# Reading an antibody interface with thioredoxin

The target is bacterial thioredoxin: MSIRATETGFNPEYSEDAPSFEDVSDQKGITIIEFGAPWCGHCQAAEPAVKAVLEAKSFPHTKVYDGKGKPLGRAFKVKLWPTLILLQDGLEIDRIVRPIHEDEVEDLIAQASN

The starting antibody Fv, with each chain numbered sequentially: VH: QVQLQESGPGLVKPSETLSLTCTVSGFSVKGGYWHWVRQAPGKGLEWLGVIRKAGFTKYNTPFTSRLTISVDTSKNQFSLKLSSVTAADTAVYYCAREDQNGLDHWGQGTLVTVSS VL: EIVLTQSPDFQSVTPKEKVTITCRASQSVLFYLHWYQQKPDQSPKLLIKHASELESGIPSRFSGSGSGTDFTLTINSLEAEDAATYYCQQTLSRLDTFGQGTKLEIK

Predicted structure:
């Protein structure tokens, strides 16, 4: 299964069509994977900050509709929504949980620059 | 298991710099958001600022010119420096860990008195 | 700046009574409102996160409710050990703010 790696900037919708862990691990460059659900209050509260930061970027934002038994969230040990995970060349660099401010999202992205 | 402990001088002279250190055990200082909060005698809680991963800081507005929060990952500590202190800076200073927006672990607090 | 106003500032209470404390925000904080308990000469302790999420190890007699601008902390069947000062805190804005506190004393 393929990642939707060609979607750069901000992804507006959580997708139930998630990539496999192997597909994510094989991806080159900087990517952001976000786990959540459209009905989640924390996810809705995070969206303005995530959008403001990521829409100005040119790397993929995979927005995964997560839930019980869904394998990608379990592979990344996601416990709370939303969780944003920064990957570089398929490897997790850092994550942030329930951000609500742009600078929290900027801090996550900045980890890839060092 | 997570424990925070403040340390530093309890008496600071006016116009000098107040310097405190919070030692963290049971959790890596790299992995969290680290706060300083103070409480003047008989008063309420006053948020001072936060640091994440030795990089990003936010300071409460009255303190932006005087406050520095920093982290030392090799010692698993984070620190506060407040310059140009006056008697109004006399307070109990707490360090705290944020988990999911809440300050779920606090140090015991250390009283700092600013006096001649 | 978001201002949090607690009511009452002080309340003398009797054990086994139901006690309510309110926190009003000057603008909406959604549900990013948290409650702390501080006993004399002790550090604050987190009771409730995100308006209504009870922290682990906190007795079930504590509960929280509200969203937007109006929030309530409720103690069902007060116990003597609940005599303390209670603070609300919002974390939606970039600058965290605390309410002024509500002190509960046993009659």
């Amino acid at each position: 299964m393929s990642i939707r790696a060609t979607e750069t900037g901000f992804n507006p919708e959580y997708s139930e069509d998630a990539p496999s862990f192997e597909d994510v691990s094989d991806q080159k460059g900087i990517t952001i994977i976000e786990f959540g659900a459209p009905w989640c209050g924390h996810c809705q509260a995070a969206e303005p900050a995530v959008k403001a930061v990521l829409e100005a970027k040119s790397f993929p934002h995979t927005k995964v509709y997560d839930g019980k038994g869904k394998p990608l969230g379990r592979a990344f040990k996601v416990k709370l929504w939303p969780t944003l995970i920064l990957l570089q060349d398929g490897l997790e660099i850092d994550r942030i949980v329930r951000p609500i401010h742009e600078d929290e999202v900027e801090d996550l992205i900045a980890q890839a620059s060092n | 298991q997570v424990q925070l402990q403040e340390s530093g001088p309890g008496l600071v002279k006016p116009s000098e710099t107040l310097s405190l250190t919070c030692t963290v055990s049971g959790f890596s200082v790299k992995g969290g958001y680290w706060h300083w909060v103070r409480q003047a005698p008989g008063k309420g809680l006053e948020w001072l600022g936060v640091i994440r991963k030795a990089g990003f800081t936010k300071y409460n507005t009255p303190f932006t010119s005087r406050l520095t929060i920093s982290v030392d990952t090799s010692k698993n500590q984070f620190s506060l420096k407040l310059s140009s202190v006056t008697a109004a800076d006399t307070a109990v200073y707490y360090c705290a860990r944020e988990d999911q927006n809440g300050l779920d672990h606090w140090g015991q607090g250390t009283l700092v008195t600013v006096s001649s | 700046e978001i201002v949090l106003t607690q009511s009452p500032d002080f309340q003398s209470v009797t054990p086994k009574e139901k006690v309510t404390i309110t926190c009003r925000a000057s603008q909406s904080v959604l549900f990013y409102l948290h409650w702390y308990q501080q006993k004399p000469d002790q550090s604050p302790k987190l009771l409730i996160k995100h308006a209504s999420e009870l922290e682990s190890g906190i007795p079930s007699r504590f509960s929280g409710s509200g969203s937007g601008t109006d929030f309530t902390l409720t103690i069902n069947s007060l116990e003597a050990e609940d005599a303390a000062t209670y603070y609300c805190q919002q974390t939606l804005s970039r600058l965290d703010t605390f309410g002024q506190g509500t002190k509960l004393e046993i009659k």

All structures and binding outcomes here are computed predictions, not laboratory measurements.

## Aromatic side chains facing the target's helices

VH Y33, in CDR-H1, rests against target E104. Would Y33H be a gain or a loss for binding? A predicted loss, so the starting design remains the incumbent, the best so far. The variant cannot be placed reliably on the target, so we can only suspect that the smaller ring fits less well.

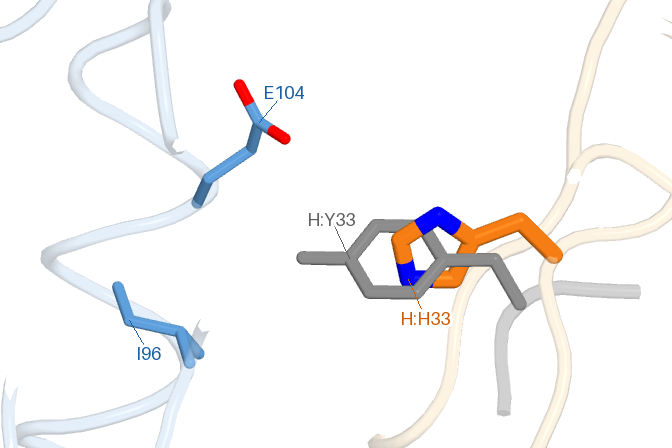
VH Y33H near target I96 and E104, with the old side chain gray, the new one orange and target residues blue. Here and below, any dashes link polar atoms that lie close in one sampled model; the text follows the consensus of the predictions, so the two can differ.

VH F56, in CDR-H2, lies against target D107 and A110. If we introduce F56R, should we expect improvement? No, expect no meaningful change, and the incumbent stays. Arginine forms salt bridges with target E106 and D107, and VH Y33 gains a hydrogen bond to target E104. These may merely offset the lost aromatic packing.

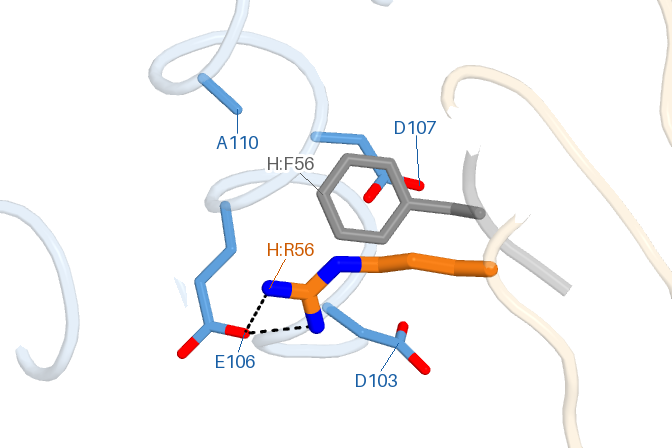
VH F56R beside target D103, E106, D107 and A110.

VL F31, in CDR-L1, covers target G41 and H42. In terms of binding, is F31L an improvement or a regression? A modelled regression, and phenylalanine stays. No dependable structure emerges to explain it, though a flat ring plausibly suits this surface better than a branched side chain.

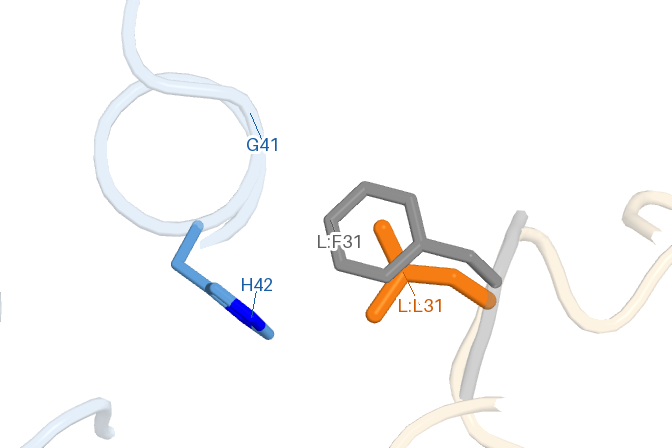
VL F31L beside target G41 and H42.

## The CDR3 loops and the target's R98 to H101 stretch

VL L92, in CDR-L3, hydrogen-bonds through its backbone to target H101. A quick check on L92W: gain, loss or wash? A large predicted gain, making this the incumbent. Tryptophan keeps the backbone bond and also leans on target I100, probably burying more hydrophobic surface.

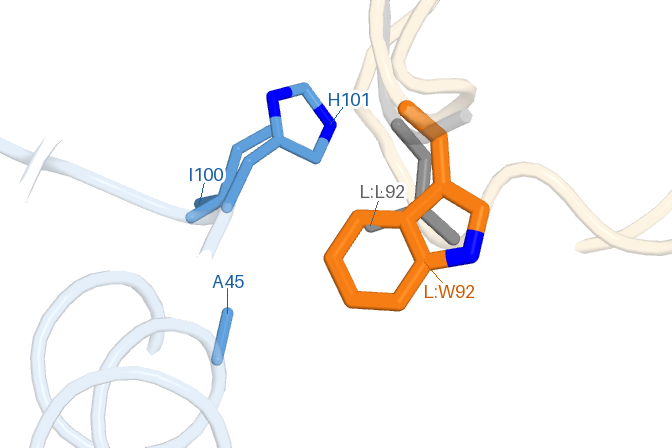
VL L92W with target A45, I100 and H101.

VH Q100, in CDR-H3, touches target L80. What's the verdict on Q100D? Favourable: predicted binding improves, and the mutation is carried forward. Aspartate sits against target R98 and forms a salt bridge with it, a pairing apparently worth more than the old contact.

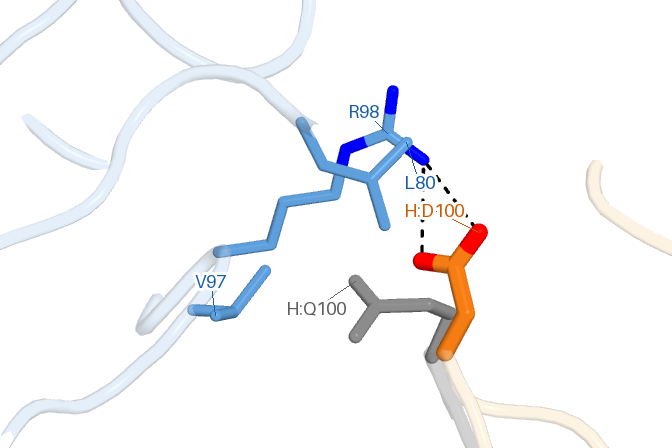
VH Q100D with target L80, V97 and R98.

VH D100 now pairs with target R98. Frankly, is D100K bad news for binding? Yes, computed binding suffers badly, and aspartate stays. Lysine touches target L80, as glutamine does, but the salt bridge is gone. A positive charge near the target's arginine probably adds repulsion.

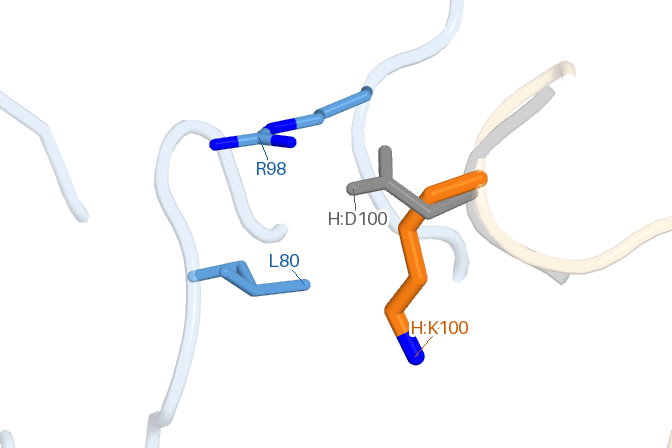
VH D100K with target L80 and R98.

VL W92 contacts target I100 and bonds through its backbone to target H101. Would W92L be a gain or a loss? A large predicted loss, so the incumbent keeps tryptophan. Leucine retains only the backbone bond, and a salt bridge gained between VH K58 and target D103 does not compensate. In this background, the ring's packing seems important.

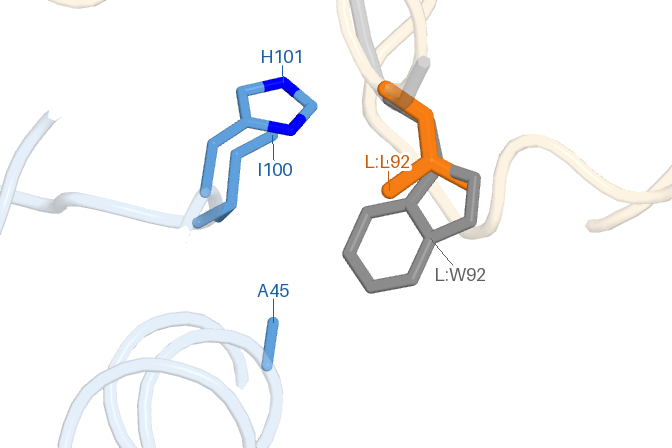
VL W92L with target A45, I100 and H101.

This step combines VH K58Y and D100Q with VL Y32T and R94T. VH K58 only grazes the target, while VH D100 pairs with target R98. VL Y32 hydrogen-bonds to target H42 and nestles among H42, A45 and I100, and VL R94 touches target H101 and pairs with D103. Should we expect the binder to improve?

No, expect a steep decline, and none of the mutations is kept. The model finds no trustworthy bound arrangement. Glutamine at VH 100 has already ranked below aspartate, but the blame cannot be divided among these changes.

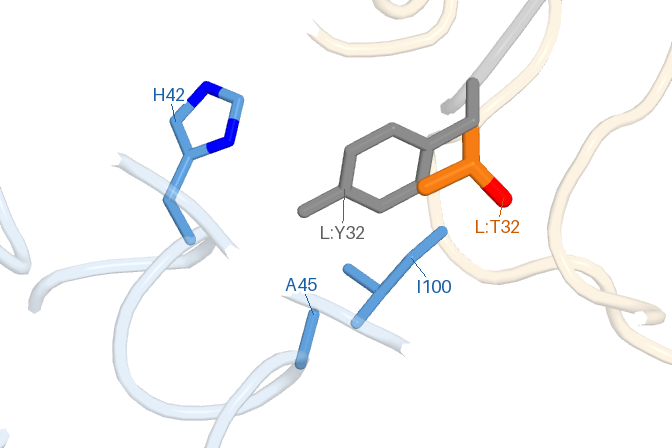
VL Y32T with target H42, A45 and I100.

VL R94, in CDR-L3, lies against target H101 and forms a salt bridge with D103. Is R94S an improvement or a regression over the incumbent? A predicted regression, so arginine stays. Serine still touches target H101 and bonds to it through the backbone, while VH K58 takes up the bridge to target D103. VH R52, however, loses its bonds to target D94 and R95, suggesting that the long VL side chain helps position the wider interface.

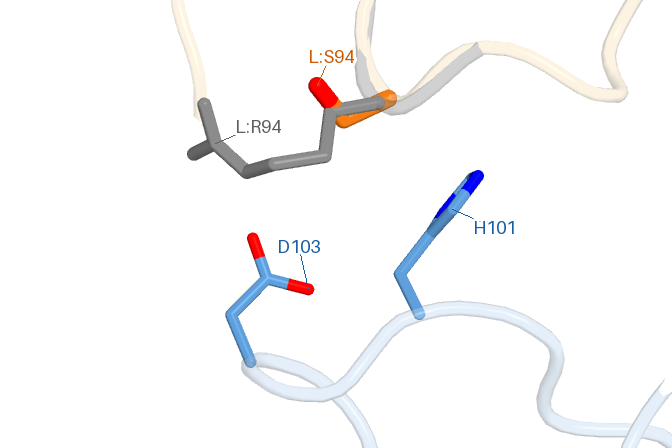
VL R94S with target H101 and D103.

## CDR-H2 and the acidic helix

In the incumbent, VH F56 rests on target D103, E104 and D107. Is F56H a gain, a loss or a wash? A computed loss, and it is dropped. Histidine hydrogen-bonds to target D107, and VH K53 and K58 gain polar contacts, but VH R52 lets go of target D94 and R95. The smaller ring may give up packing without offering arginine's full charge in return.

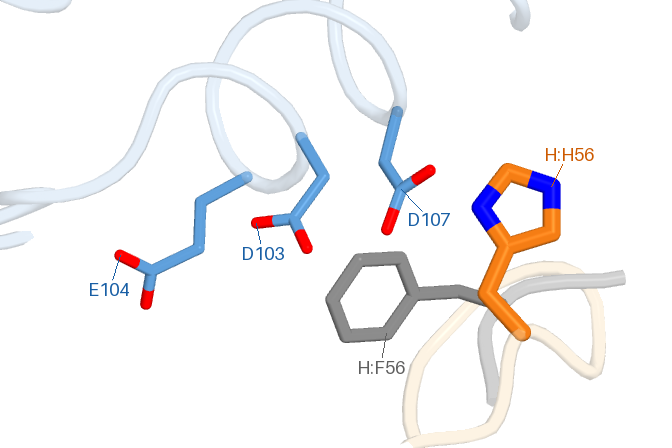
VH F56H with target D103, E104 and D107.

VH R52 forms salt bridges with target D94 and D107 and hydrogen-bonds to the backbone of target R95. What's the verdict on R52Y? Favourable: modelled binding improves, giving a new incumbent. Tyrosine lies along target D103, E104 and D107. VH Y33 gains packing and a hydrogen bond with target E104, and the VH K53 backbone bonds to target D107. Although VH F56 and D100 lose some packing, a closer fit to the helix seems to outweigh the lost charge pairs.

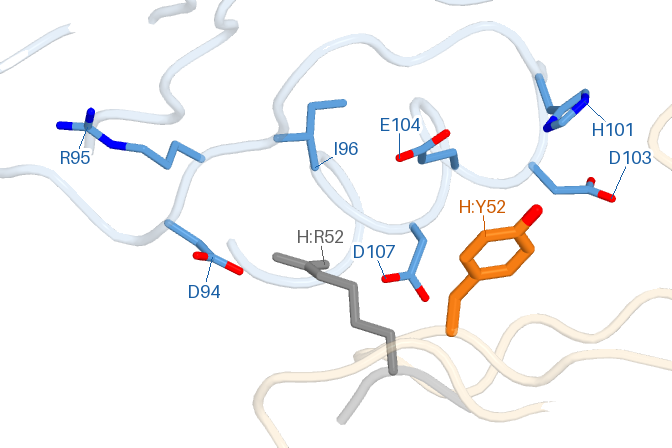
VH R52Y with target D94, R95, D103, E104 and D107.

Now VH Y33V, K53H, A54Y and F56N arrive together. VH Y33 bonds to target E104, VH K53 pairs with target D94, and VH F56 touches target E106, D107 and A110. The backbones of VH K53, A54 and F56 all hydrogen-bond to target D107. Is this combination bad news?

Yes, predicted binding falls sharply, and the incumbent stands. Without a credible model of the complex, the cause is uncertain. A bulky tyrosine at VH 54 might crowd the helix, but this step isolates no single mutation.

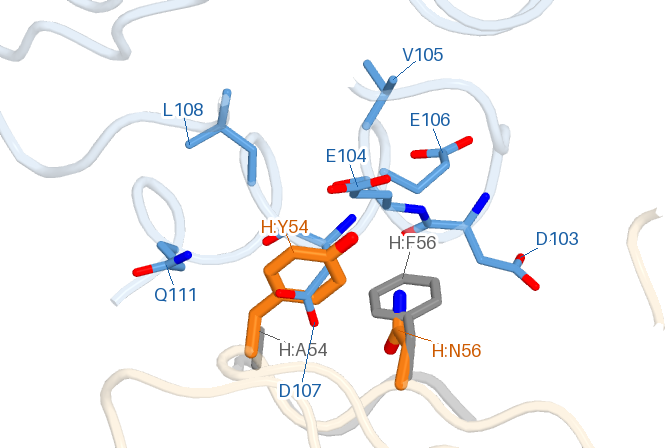
VH A54Y and F56N, laid onto the earlier design's pose, beside target D103 to L108 and Q111.

Take VH K53 alone, with its salt bridge to target D94 and backbone bond to D107. Would K53G be a gain or a loss? A large computed loss, so lysine stays. Glycine makes no lasting contact, and neighbouring VH A54, G55 and F56 each lose some of their hold on the helix. Besides removing the charge, glycine probably loosens the loop.

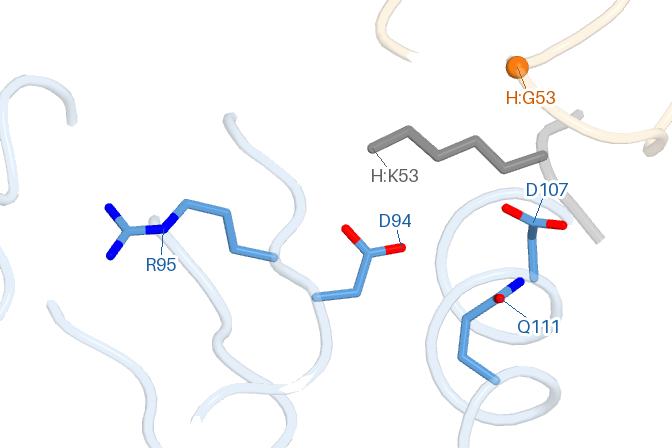
VH K53G with target D94, R95, D107 and Q111.

## The interface rim and neighbouring loop positions

VL E53, in CDR-L2, only brushes target H42 and R98. If we introduce E53Y, should we expect improvement? No, expect about the same binding, and the incumbent is unchanged. Tyrosine finds no consistent partner, suggesting that this position is too peripheral for either side chain to matter much.

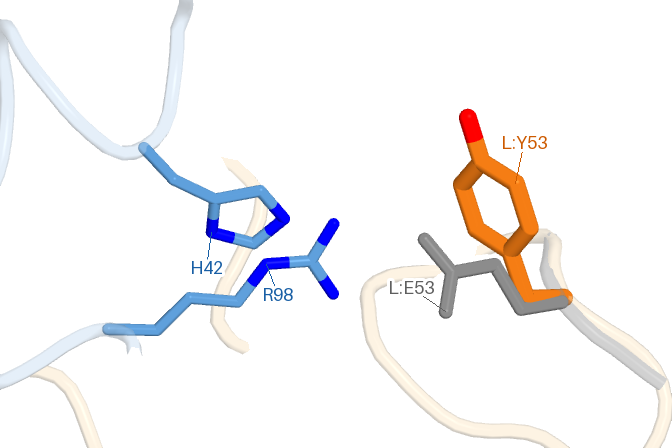
VL E53Y near target H42 and R98.

This step joins VH F56R and G102A with VL W92L and L95P. VH F56 lies on target E106, D107 and A110, and VL W92 on target A45 and I100. Neither VH G102 nor VL L95 keeps a steady contact. Is the variant an improvement or a regression?

A predicted improvement, and all four mutations are carried forward. VH R56 runs along target D103, E106 and D107, forming a salt bridge with D103. VH K53 and N101 gain hydrogen bonds to the target backbone at R95 and R98, respectively, while VL L92 keeps only its backbone bond to target H101.

Singly, in earlier backgrounds, F56R is neutral and W92L is very costly. VH A102 and VL P95 do not engage the target but may stiffen or reshape their loops. The contacts do not settle which change deserves the credit.

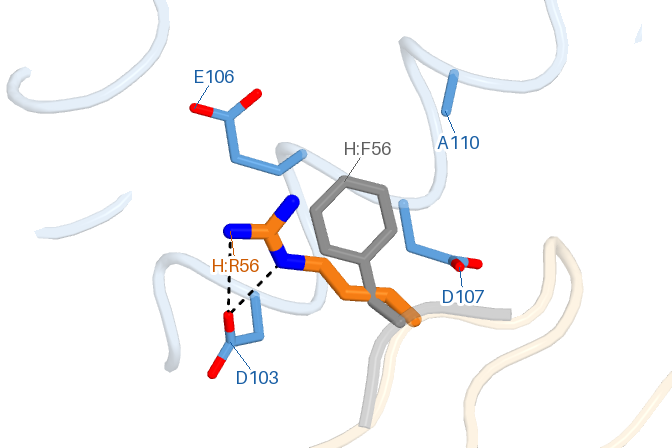
VH F56R with target D103, E106, D107 and A110.

VL R94 now rests on target H101 without a salt bridge to D103. One quick check on R94T: gain, loss or wash? A predicted loss, so arginine remains. Threonine scarcely reaches target H101, and VH Y33 loses its hydrogen bond to target E104. As with serine, a shorter side chain comes with losses elsewhere, hinting that arginine does more than pair charges.

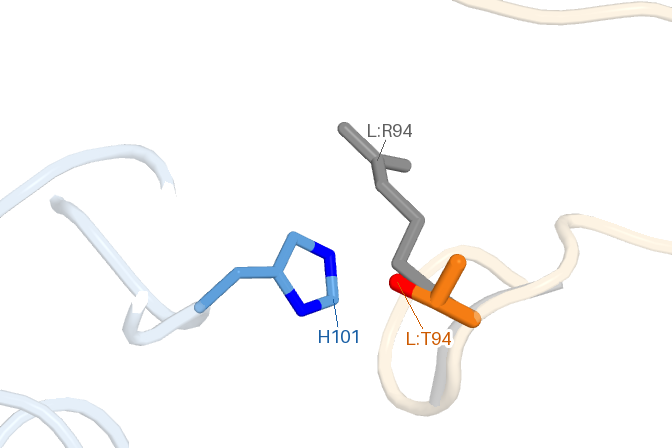
VL R94T beside target H101.

## The interface as a whole

The best design carries VH R52Y, F56R, Q100D and G102A plus VL L95P, with VL 92 back at leucine. It is predicted to bind far better than the start, with a confidently modelled interface.

Its sequence is: VH: QVQLQESGPGLVKPSETLSLTCTVSGFSVKGGYWHWVRQAPGKGLEWLGVIYKAGRTKYNTPFTSRLTISVDTSKNQFSLKLSSVTAADTAVYYCAREDDNALDHWGQGTLVTVSS VL: EIVLTQSPDFQSVTPKEKVTITCRASQSVLFYLHWYQQKPDQSPKLLIKHASELESGIPSRFSGSGSGTDFTLTINSLEAEDAATYYCQQTLSRPDTFGQGTKLEIK

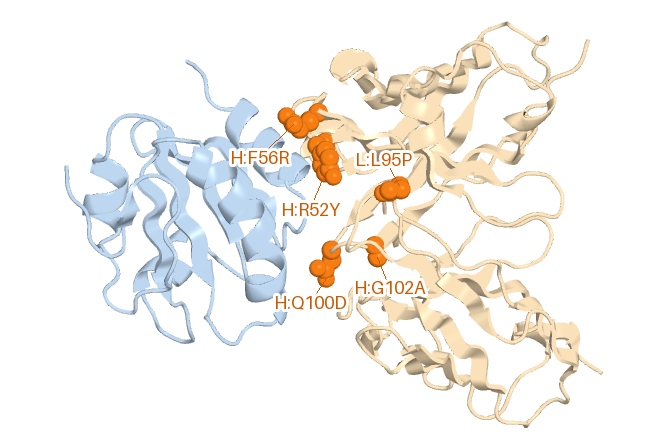
The final complex, with the target pale blue, the binder pale orange and side chains that differ from the start as orange spheres.

Along the target's acidic helix, the predictions favour tyrosines at VH 33 and 52, with the backbone of VH 53 to 56 gathered around target D107. VH 56 accepts phenylalanine or arginine more readily than histidine. Nearby, they favour matched charges: lysine at VH 53 for target D94 and aspartate at VH 100 for target R98.

On the light chain, they favour an aromatic ring at VL 31 over target G41 and H42, and a long arginine at VL 94 against target H101. VL Y32 also holds target H42, though it is never varied alone, and the backbones of VL 91 and 92 bond to target H101. Tryptophan at VL 92 helps greatly as a single change, yet the best combination manages without it.

The changes to avoid, by these predictions, are lysine at VH 100, glycine at VH 53, and smaller side chains at VH 33, VL 31 or VL 94.